# Editing a minibinder against UPF0235 protein E3J93_05875

Our target was UPF0235 protein E3J93_05875, from Chloroflexota.

Target sequence: MNTGMVIEKIKIWVQVHPNARRNEVQGEKDGIWQLKIAAPPVRGRANQELINFLSDVLQVSKSNLAIEKGLSRRRKLIDIRGLAQEQVKARFNDIIRQQL

Starting binder sequence: HLTKEEKIQRAFERLEEKRDEIRRLIRRALPDISEEELDRVEEKMVEAIKEQHRENEREIAEFETDEEYDELIDDMIDMFSDSPDFLREYFLQ

Modelled complex:
């Protein structure tokens, strides 16, 4: 583990589908992860649930996650500290398998 | 050069131009909605979008074209009108 030298900092694009019955990772389309979020798109509730969901799926603290762009948009740019791109993809794919 | 406050006001003006579209999308999601209910849902949706504009001041401050305002507004309208259950639960109550 090479954590003592540099903390990984990456960005991913997500497309949020709010008002879902449950949180899901649906897959990746054109480099954008499609996520169902079980929260309404009002008063920051979907954004908070998105961060909660990503923290759980990616096994990182919420303080290592931020919405850099798209606070009021379905398409959002997410900053992630503590994981490499390959780790994020692997964890999303694991969740997709569990949902089937 | 518009101030942040003036850009928020511009966003409100662009939203007013969308009221007919908002009503059309509400009717599509809730085809049996009464005129009184439609008026209520429209007004609550407009207020929700205005609240989001106030919370998005930093993003809106970077806007230079009407298309940027319209894209943000259209995304929110679609997001709110995409679910009949959401409309009933949050705007008809």
């Amino acid at each position: 583990m090479n954590t003592g030298m540099v903390i990984e900092k990456i960005k991913i694009w997500v497309q949020v589908h709010p008002n879902a019955r449950r949180n899901e990772v649906q897959g990746e389309k054109d480099g954008i992860w499609q996520l169902k979020i079980a929260a309404p798109p009002v008063r920051g509730r979907a954004n908070q649930e998105l961060i909660n969901f990503l923290s759980d799926v990616l096994q990182v603290s919420k303080s290592n996650l931020a919405i850099e762009k798209g606070l009021s948009r379905r398409r959002k740019l997410i900053d992630i500290r503590g994981l490499a791109q390959e780790q994020v993809k692997a964890r999303f794919n694991d969740i997709i398998r569990q949902q089937l | 050069h518009l101030t942040k406050e003036e850009k928020i006001q511009r966003a409100f003006e662009r939203l007013e131009e969308k009221r007919d579209e908002i009503r059309r999308l509400i009717r599509r999601a809730l085809p049996d909605i009464s005129e009184e209910e439609l008026d209520r849902v429209e007004e609550k949706m407009v207020e929700a979008i205005k609240e989001q504009h106030r919370e998005n001041e930093r993003e809106i401050a970077e806007f230079e074209t009407d298309e940027e305002y319209d894209e943000l507004i259209d995304d929110m309208i679609d997001m709110f009108s995409d679910s009949p259950d959401f409309l009933r639960e949050y705007f008809l109550q």

Every structure and binding outcome I describe was computed, and none should be taken as an experimental finding.

## Helix 4 and its neighbours

The first variant carried Asp75Glu and Met79Trp, both in the binder's helix 4. Asp75 had rested against target Arg73 and Arg74, holding the latter by a salt bridge and a backbone hydrogen bond. Met79 had lain against target Pro18, Pro41 and Arg74.

I'd call this pair a heavy loser for predicted binding. It could not be placed reliably on the target. Tryptophan may have been too bulky, but the pairing left the blame unsettled.

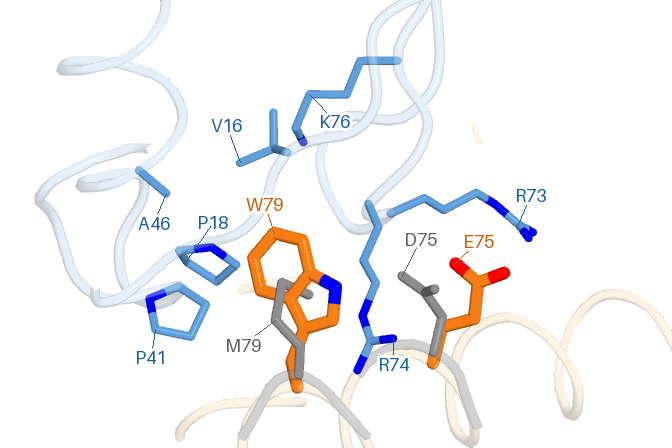
Met79Trp and Asp75Glu, with old side chains in gray, new ones in orange, and target residues including Pro18, Pro41, Arg73 and Arg74 in blue. Dashes in these pictures mark polar contacts in a single prediction; the description keeps to bonds found in a majority of the models.

Next came Ser83Asn, in the loop after helix 4, where the serine had only grazed target Asn19.

The flag on this edit was a predicted loss of affinity. The asparagine brushed target Pro18 and Asn19, while binder Tyr90 came away from target Val42. Perhaps the larger side chain nudged the next helix in this setting. The starting design remained the incumbent, our best so far.

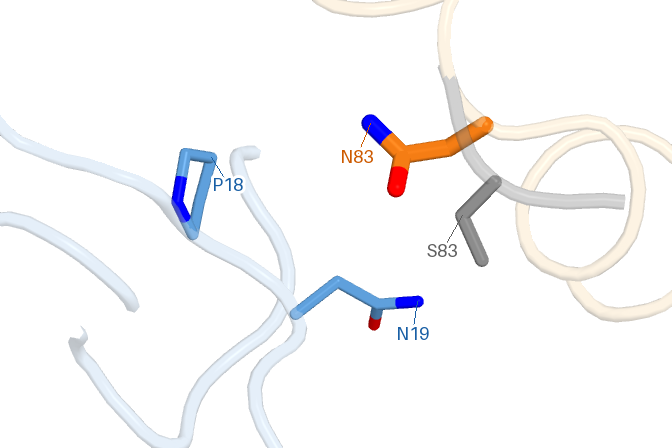
Ser83Asn beside target Pro18 and Asn19.

Then a single edit was made to the binder: Met79Gln, replacing the helix 4 methionine that lay against target Pro18, Pro41 and Arg74.

The predicted outcome for binding was an improvement, and this variant became the incumbent. Glutamine kept the packing against Pro41 and Arg74 and added a hydrogen bond to the backbone of target Ser72. My reading is that it offered a similar reach, with an amide tip suited to an exposed loop backbone.

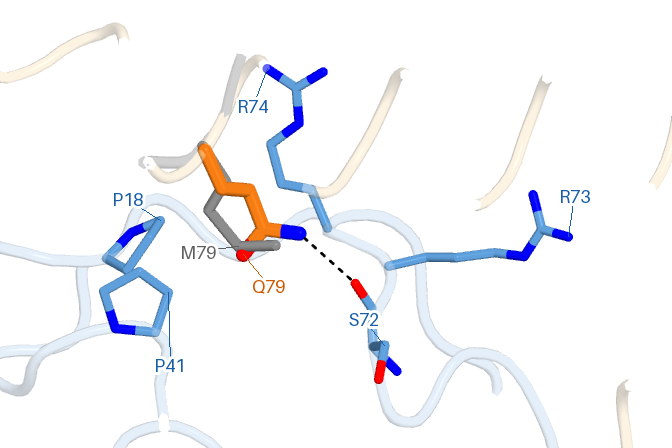
Met79Gln among target Pro18, Pro41, Ser72, Arg73 and Arg74.

The next variant combined Leu72Tyr in helix 4 with the loop edit Ser83Asn. The leucine had leaned on target Arg73, and the serine had skimmed target Asn19.

This pair was worth a look because it severely impaired modelled binding. No dependable complex emerged. A tyrosine ring might not have fitted where leucine did, though Ser83Asn had already been unfavorable alone.

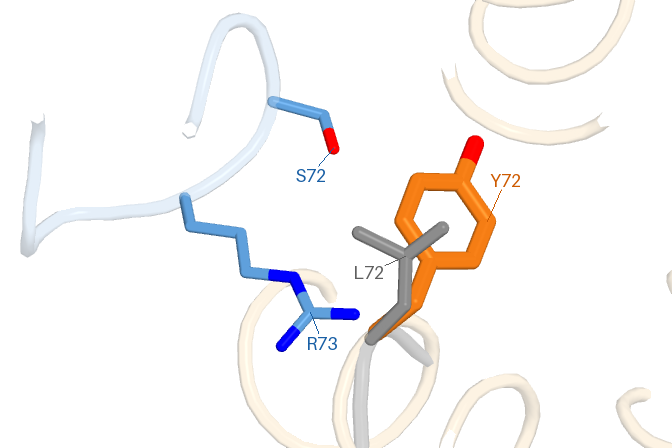
Leu72Tyr next to target Ser72 and Arg73.

Glu55Arg, in helix 2, then came with the reversion Gln79Met. Glu55 had lightly touched target Leu71, while Gln79 had met target Pro41 and Arg74 and bonded to the Ser72 backbone.

I'd call these edits a loser for predicted binding. Arg55 only brushed target Arg43 and Gly44. Methionine regained target Pro18 but gave up the hydrogen bond. Binder Gln52 also lost its bond to the target's Pro41 backbone, and binder Asp82 its salt bridge to Arg74. That fitted a preference for glutamine at 79, although Arg55 may have contributed.

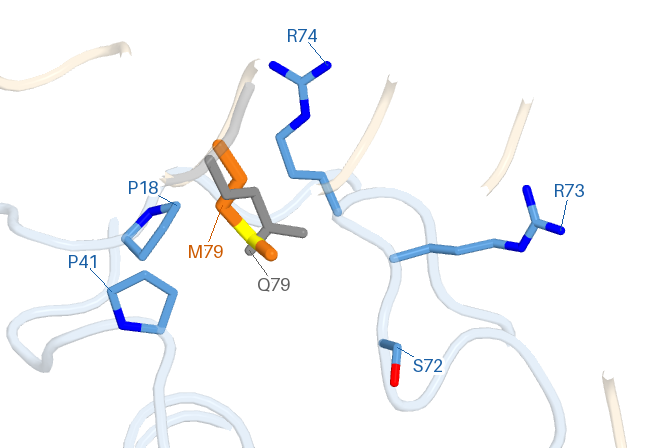
Gln79Met among target Pro18, Pro41, Ser72, Arg73 and Arg74.

Asp75Glu returned, now with Tyr90Asp in helix 5. Asp75 had engaged target Arg73 and Arg74, and Tyr90 had covered target Val42.

The flag here was essentially no change in predicted affinity, so the incumbent stayed. Glu75 kept the Arg73 contact and the polar bonds to Arg74, but no longer packed against Arg74. Asp90 formed salt bridges with target Arg43 and Arg45, while binder Asp78 and Asp82 lost theirs with Arg74. Gains and losses may have cancelled.

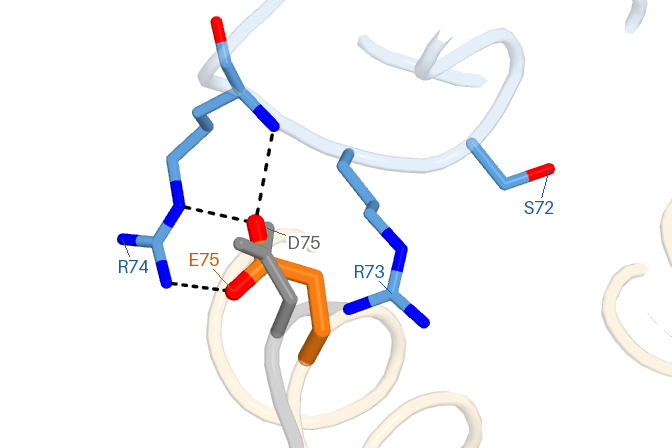
Asp75Glu beside target Ser72, Arg73 and Arg74.

Two familiar edits were then made together: Asp75Glu, at the aspartate facing target Arg73 and Arg74, and Ser83Asn, at the serine just reaching target Asn19.

The computed outcome for binding was an improvement, and both joined Gln79 in the incumbent. Glu75 lay against Arg73 and kept the salt bridge and backbone bond to Arg74, while Asn83 grazed target Pro18 and Asn19. Farther off, binder Asn56 and Arg58 settled onto target Leu71, and Arg58 bonded to the backbone of target Ile67. In exchange, binder Gln52 lost its bond to target Pro41, and binder Glu59 and Asp78 lost salt bridges to target Arg73 and Arg74, respectively. I suspect the binder shifted its seating, and I would credit neither edit alone.

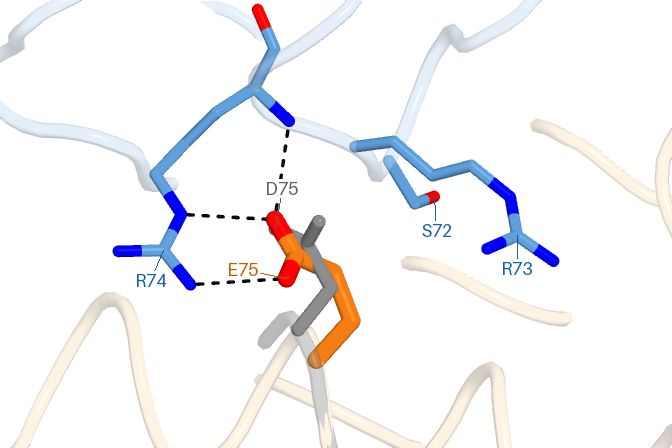
Asp75Glu with target Ser72, Arg73 and Arg74 around it.

## Helix 5 and the rim of the interface

In helix 5 came Asp85Leu and Phe86Ile. Asp85 had scarcely reached target Asn19, whereas Phe86 had spread across target Asn19, Pro40 and Pro41.

The variant deserved a look because it weakened predicted binding. Leu85 made no lasting contact, and Ile86 no longer reached Pro40. Binder Glu59 recovered its salt bridge to target Arg73, but binder Asn56 let go of target Leu71 and Ser72, and binder Arg58 of target Ile67. Aromatic rings stack well on prolines, so losing the ring was a plausible cause.

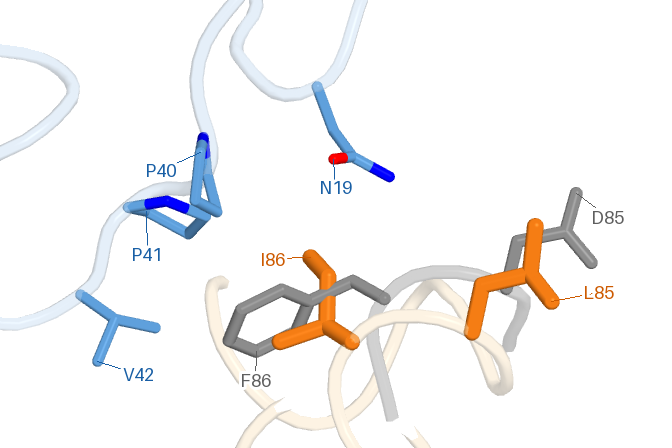
Phe86Ile and Asp85Leu near target Asn19, Pro40, Pro41 and Val42.

Glu51Arg in helix 2 was paired with Glu71Leu in helix 4. These glutamates had made only glancing contact with target Arg43 and Arg73, respectively.

I'd call the pair a loser for expected binding, by a wide margin. No trustworthy binding arrangement was found. Both edits removed negative charge near target arginines, and one added a positive charge, so electrostatics may have mattered even where contact was light.

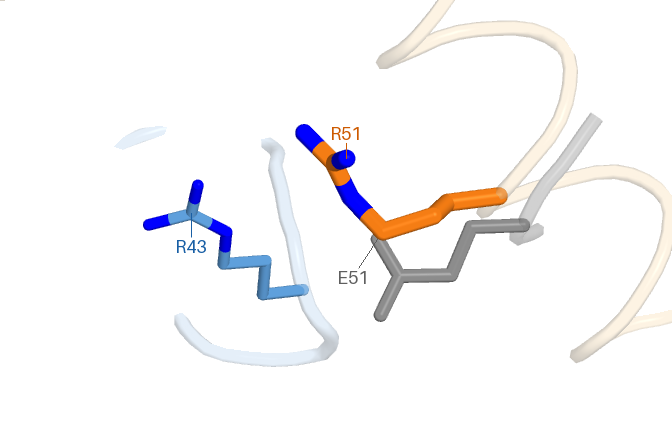
Glu51Arg beside target Arg43.

Within helix 4, the next variant carried Glu71Ser and Met76Arg. Glu71 had brushed target Arg73, and Met76 had pressed against target Ser72.

The flag on these edits was a large predicted affinity loss. The binder's position became uncertain. Arginine at 76 may have put a charge into a snug spot beside an already positive loop, though its effect was not separated from the loss of Glu71.

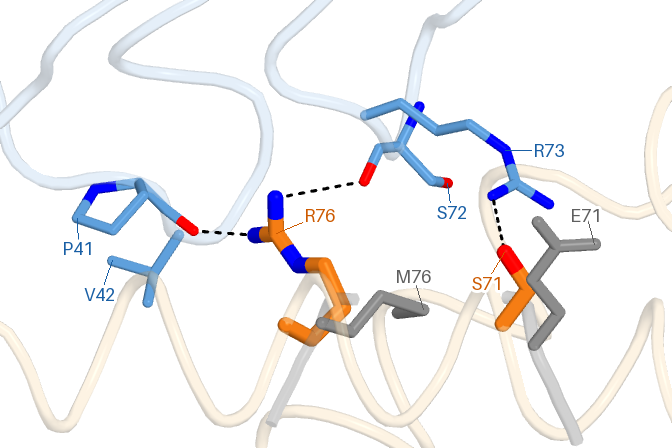
Met76Arg and Glu71Ser with target Pro41, Val42, Ser72 and Arg73.

The binder next received Ile49Val in helix 2 and Asp85Leu in helix 5. Ile49 had had no persistent target contact, and Asp85 only a faint one with target Asn19.

The outcome for modelled binding was an improvement, and both edits entered the incumbent. Neither new side chain touched the target steadily, and binder Asp82 lost a salt bridge to target Arg74, so the contacts did not explain the gain. The result did point toward Phe86Ile as the trouble in the earlier helix 5 pair.

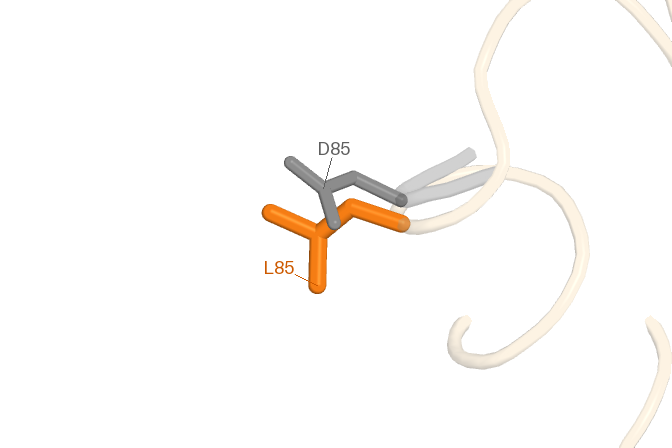
Asp85Leu, with no target residue near enough to be drawn.

Then came Glu55Asp in helix 2 with Asn83Ile in the loop. In this incumbent, Glu55 had skimmed target Arg43 and Gly44, and Asn83 had rested on target Asn19.

This variant merited a look because it sharply reduced predicted binding. It yielded no credible complex. Branched, nonpolar isoleucine may have suited the loop poorly, or aspartate may have unsettled the helix.

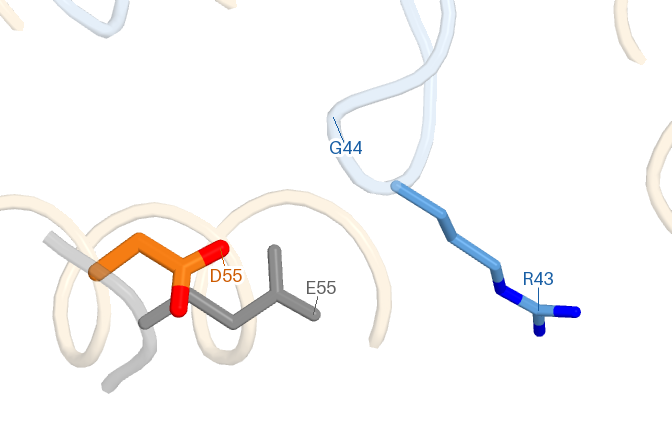
Glu55Asp near target Arg43 and Gly44.

## Around the target's Leu71 to Arg73 loop

Leu72Ser was tried alone, replacing the helix 4 leucine that leaned on target Arg73.

I'd call it a major loser for predicted binding. The binder's new serine hydrogen-bonded to the target's Ser72, but the Arg73 packing was gone. Binder Asn56 lost its bond to target Ser72, and binder Arg58 and Glu59 their packing against target Leu71 and Ser72, respectively. Leucine probably braced this region against the arginine's hydrocarbon stem, a job that a small polar group could not do.

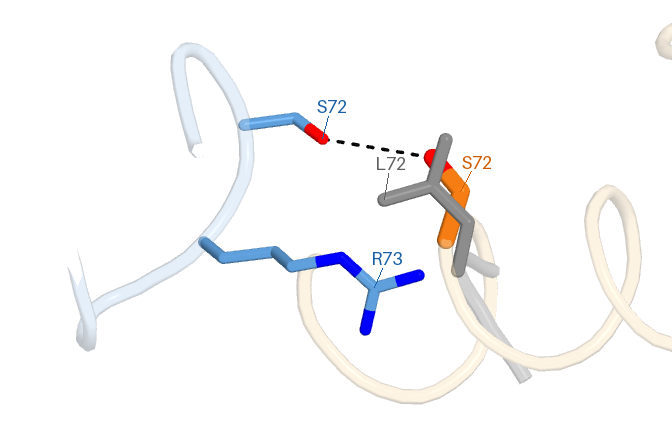
Leu72Ser facing target Ser72 and Arg73.

Leu72Tyr then reappeared alongside Phe80Leu, also in helix 4. Leu72 had contacted target Arg73, and Phe80 had sat against target Pro41 and Val42.

The flag was a steep fall in computed affinity, with no reliable placement on the target. Tyrosine at 72 had now fared badly with two different partners, which made it a suspect and left the cost of Phe80Leu unknown.

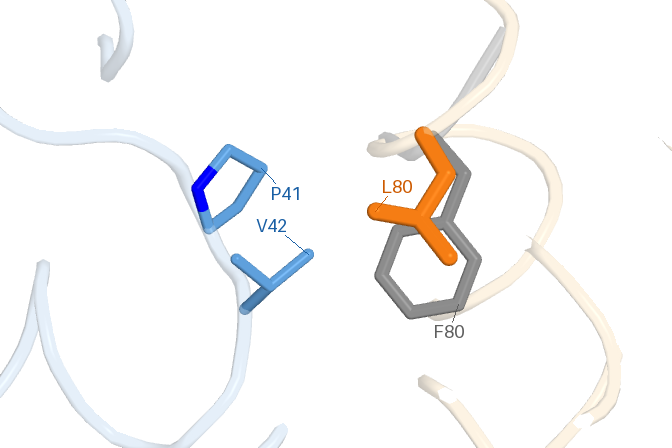
Phe80Leu beside target Pro41 and Val42.

Another pair of edits was made: Glu55Gln in helix 2 and Glu59Thr in helix 3. Glu55 had grazed target Arg43 and Gly44. Glu59 had nestled against target Leu71 and Ser72, hydrogen-bonding to their backbone and to the serine side chain.

The predicted outcome for binding was a large decline. No convincing bound structure emerged. Threonine was probably too short to reproduce those bonds, although the pair also removed negative charge at both sites.

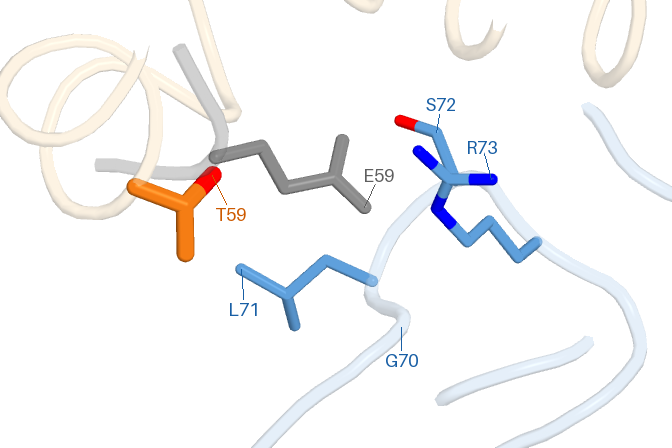
Glu59Thr, with the variant laid onto the earlier design's pose, near target Gly70, Leu71, Ser72 and Arg73.

Asn56His, in the loop before helix 3, came with Asp78Leu in helix 4. Asn56 had touched target Leu71 and hydrogen-bonded to target Ser72, while Asp78 had only just reached target Arg74.

The pair was worth a look because it greatly impaired expected binding. The complex was too uncertain to read. Histidine may have spoiled the hydrogen-bond geometry, and removing an acid near Arg74 may have added to the cost.

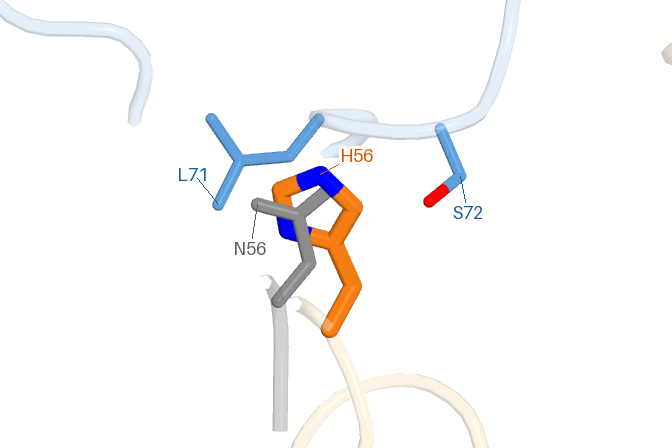
Asn56His next to target Leu71 and Ser72.

Glu59Asp, on its own, shortened the helix 3 glutamate that bonded to target Leu71 and Ser72.

I'd call this edit a severe loser for modelled binding. The binder found no well-defined seat. Because aspartate kept the charge, I infer that reach mattered here, which also fitted the threonine variant.

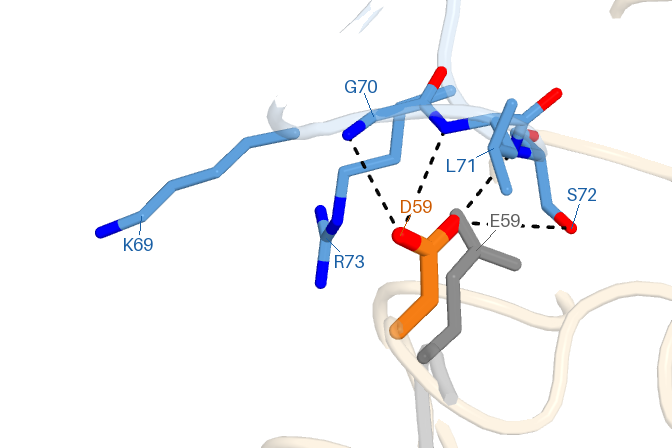
Glu59Asp along the target stretch from Lys69 to Arg73.

Leu72Ala in helix 4 was combined with Phe86His in helix 5. Leu72 had supported target Arg73, and Phe86 had covered target Asn19, Pro40, Pro41 and Val42.

The flag on this pair was a large drop in predicted affinity, again without a dependable complex. Alanine removed nonpolar bulk and histidine brought a smaller, more polar ring. Either could have loosened the packing.

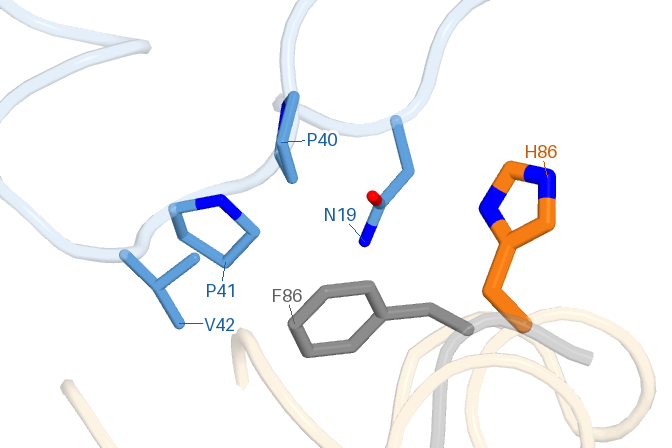
Phe86His among target Asn19, Pro40, Pro41 and Val42.

## The whole interface

The best design overall carried Ile49Val, Asp75Glu, Met79Gln, Ser83Asn and Asp85Leu. It was predicted to bind far better than the start, with a confidently modelled interface.

Final binder sequence: HLTKEEKIQRAFERLEEKRDEIRRLIRRALPDISEEELDRVEEKMVEAVKEQHRENEREIAEFETDEEYDELIDEMIDQFSDNPLFLREYFLQ

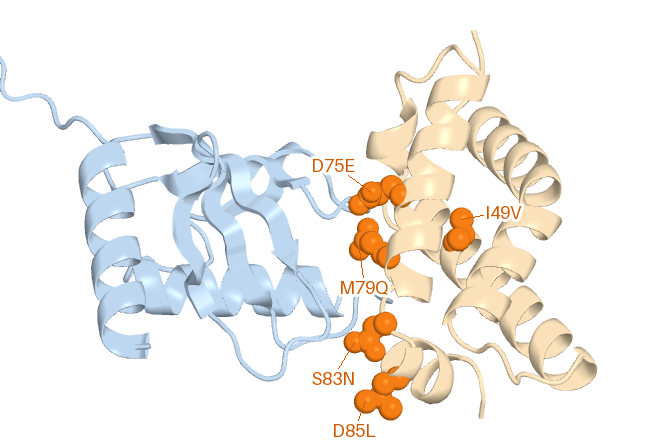
The whole final complex, with the target in pale blue, the binder in pale orange, and side chains that differ from the start as orange spheres.

So what did this target want? Along its loop from Leu71 to Arg74, the predictions favored polar side chains long enough to reach the backbone, namely binder Glu59 and Gln79, with a nonpolar leucine at binder position 72 against target Arg73. Single edits supported each of those choices. With less direct evidence, they favored binder Asn56 and Met76 beside target Ser72, and an acid at 75 for target Arg74. Glu75 and Asn83 helped as a pair with Gln79 already present.

Over the target's Pro40, Pro41 and Val42, the favored design kept the aromatic rings of binder Phe80, Phe86 and Tyr90, though an aspartate at 90 was tolerated in one pairing.

The predictions argued against shortening binder Glu59 or replacing Leu72 with serine. From paired edits, and so more tentatively, they also discouraged alanine or tyrosine at 72, tryptophan at 79, giving up Phe86, and adding positive charge opposite this target's arginine-rich loops.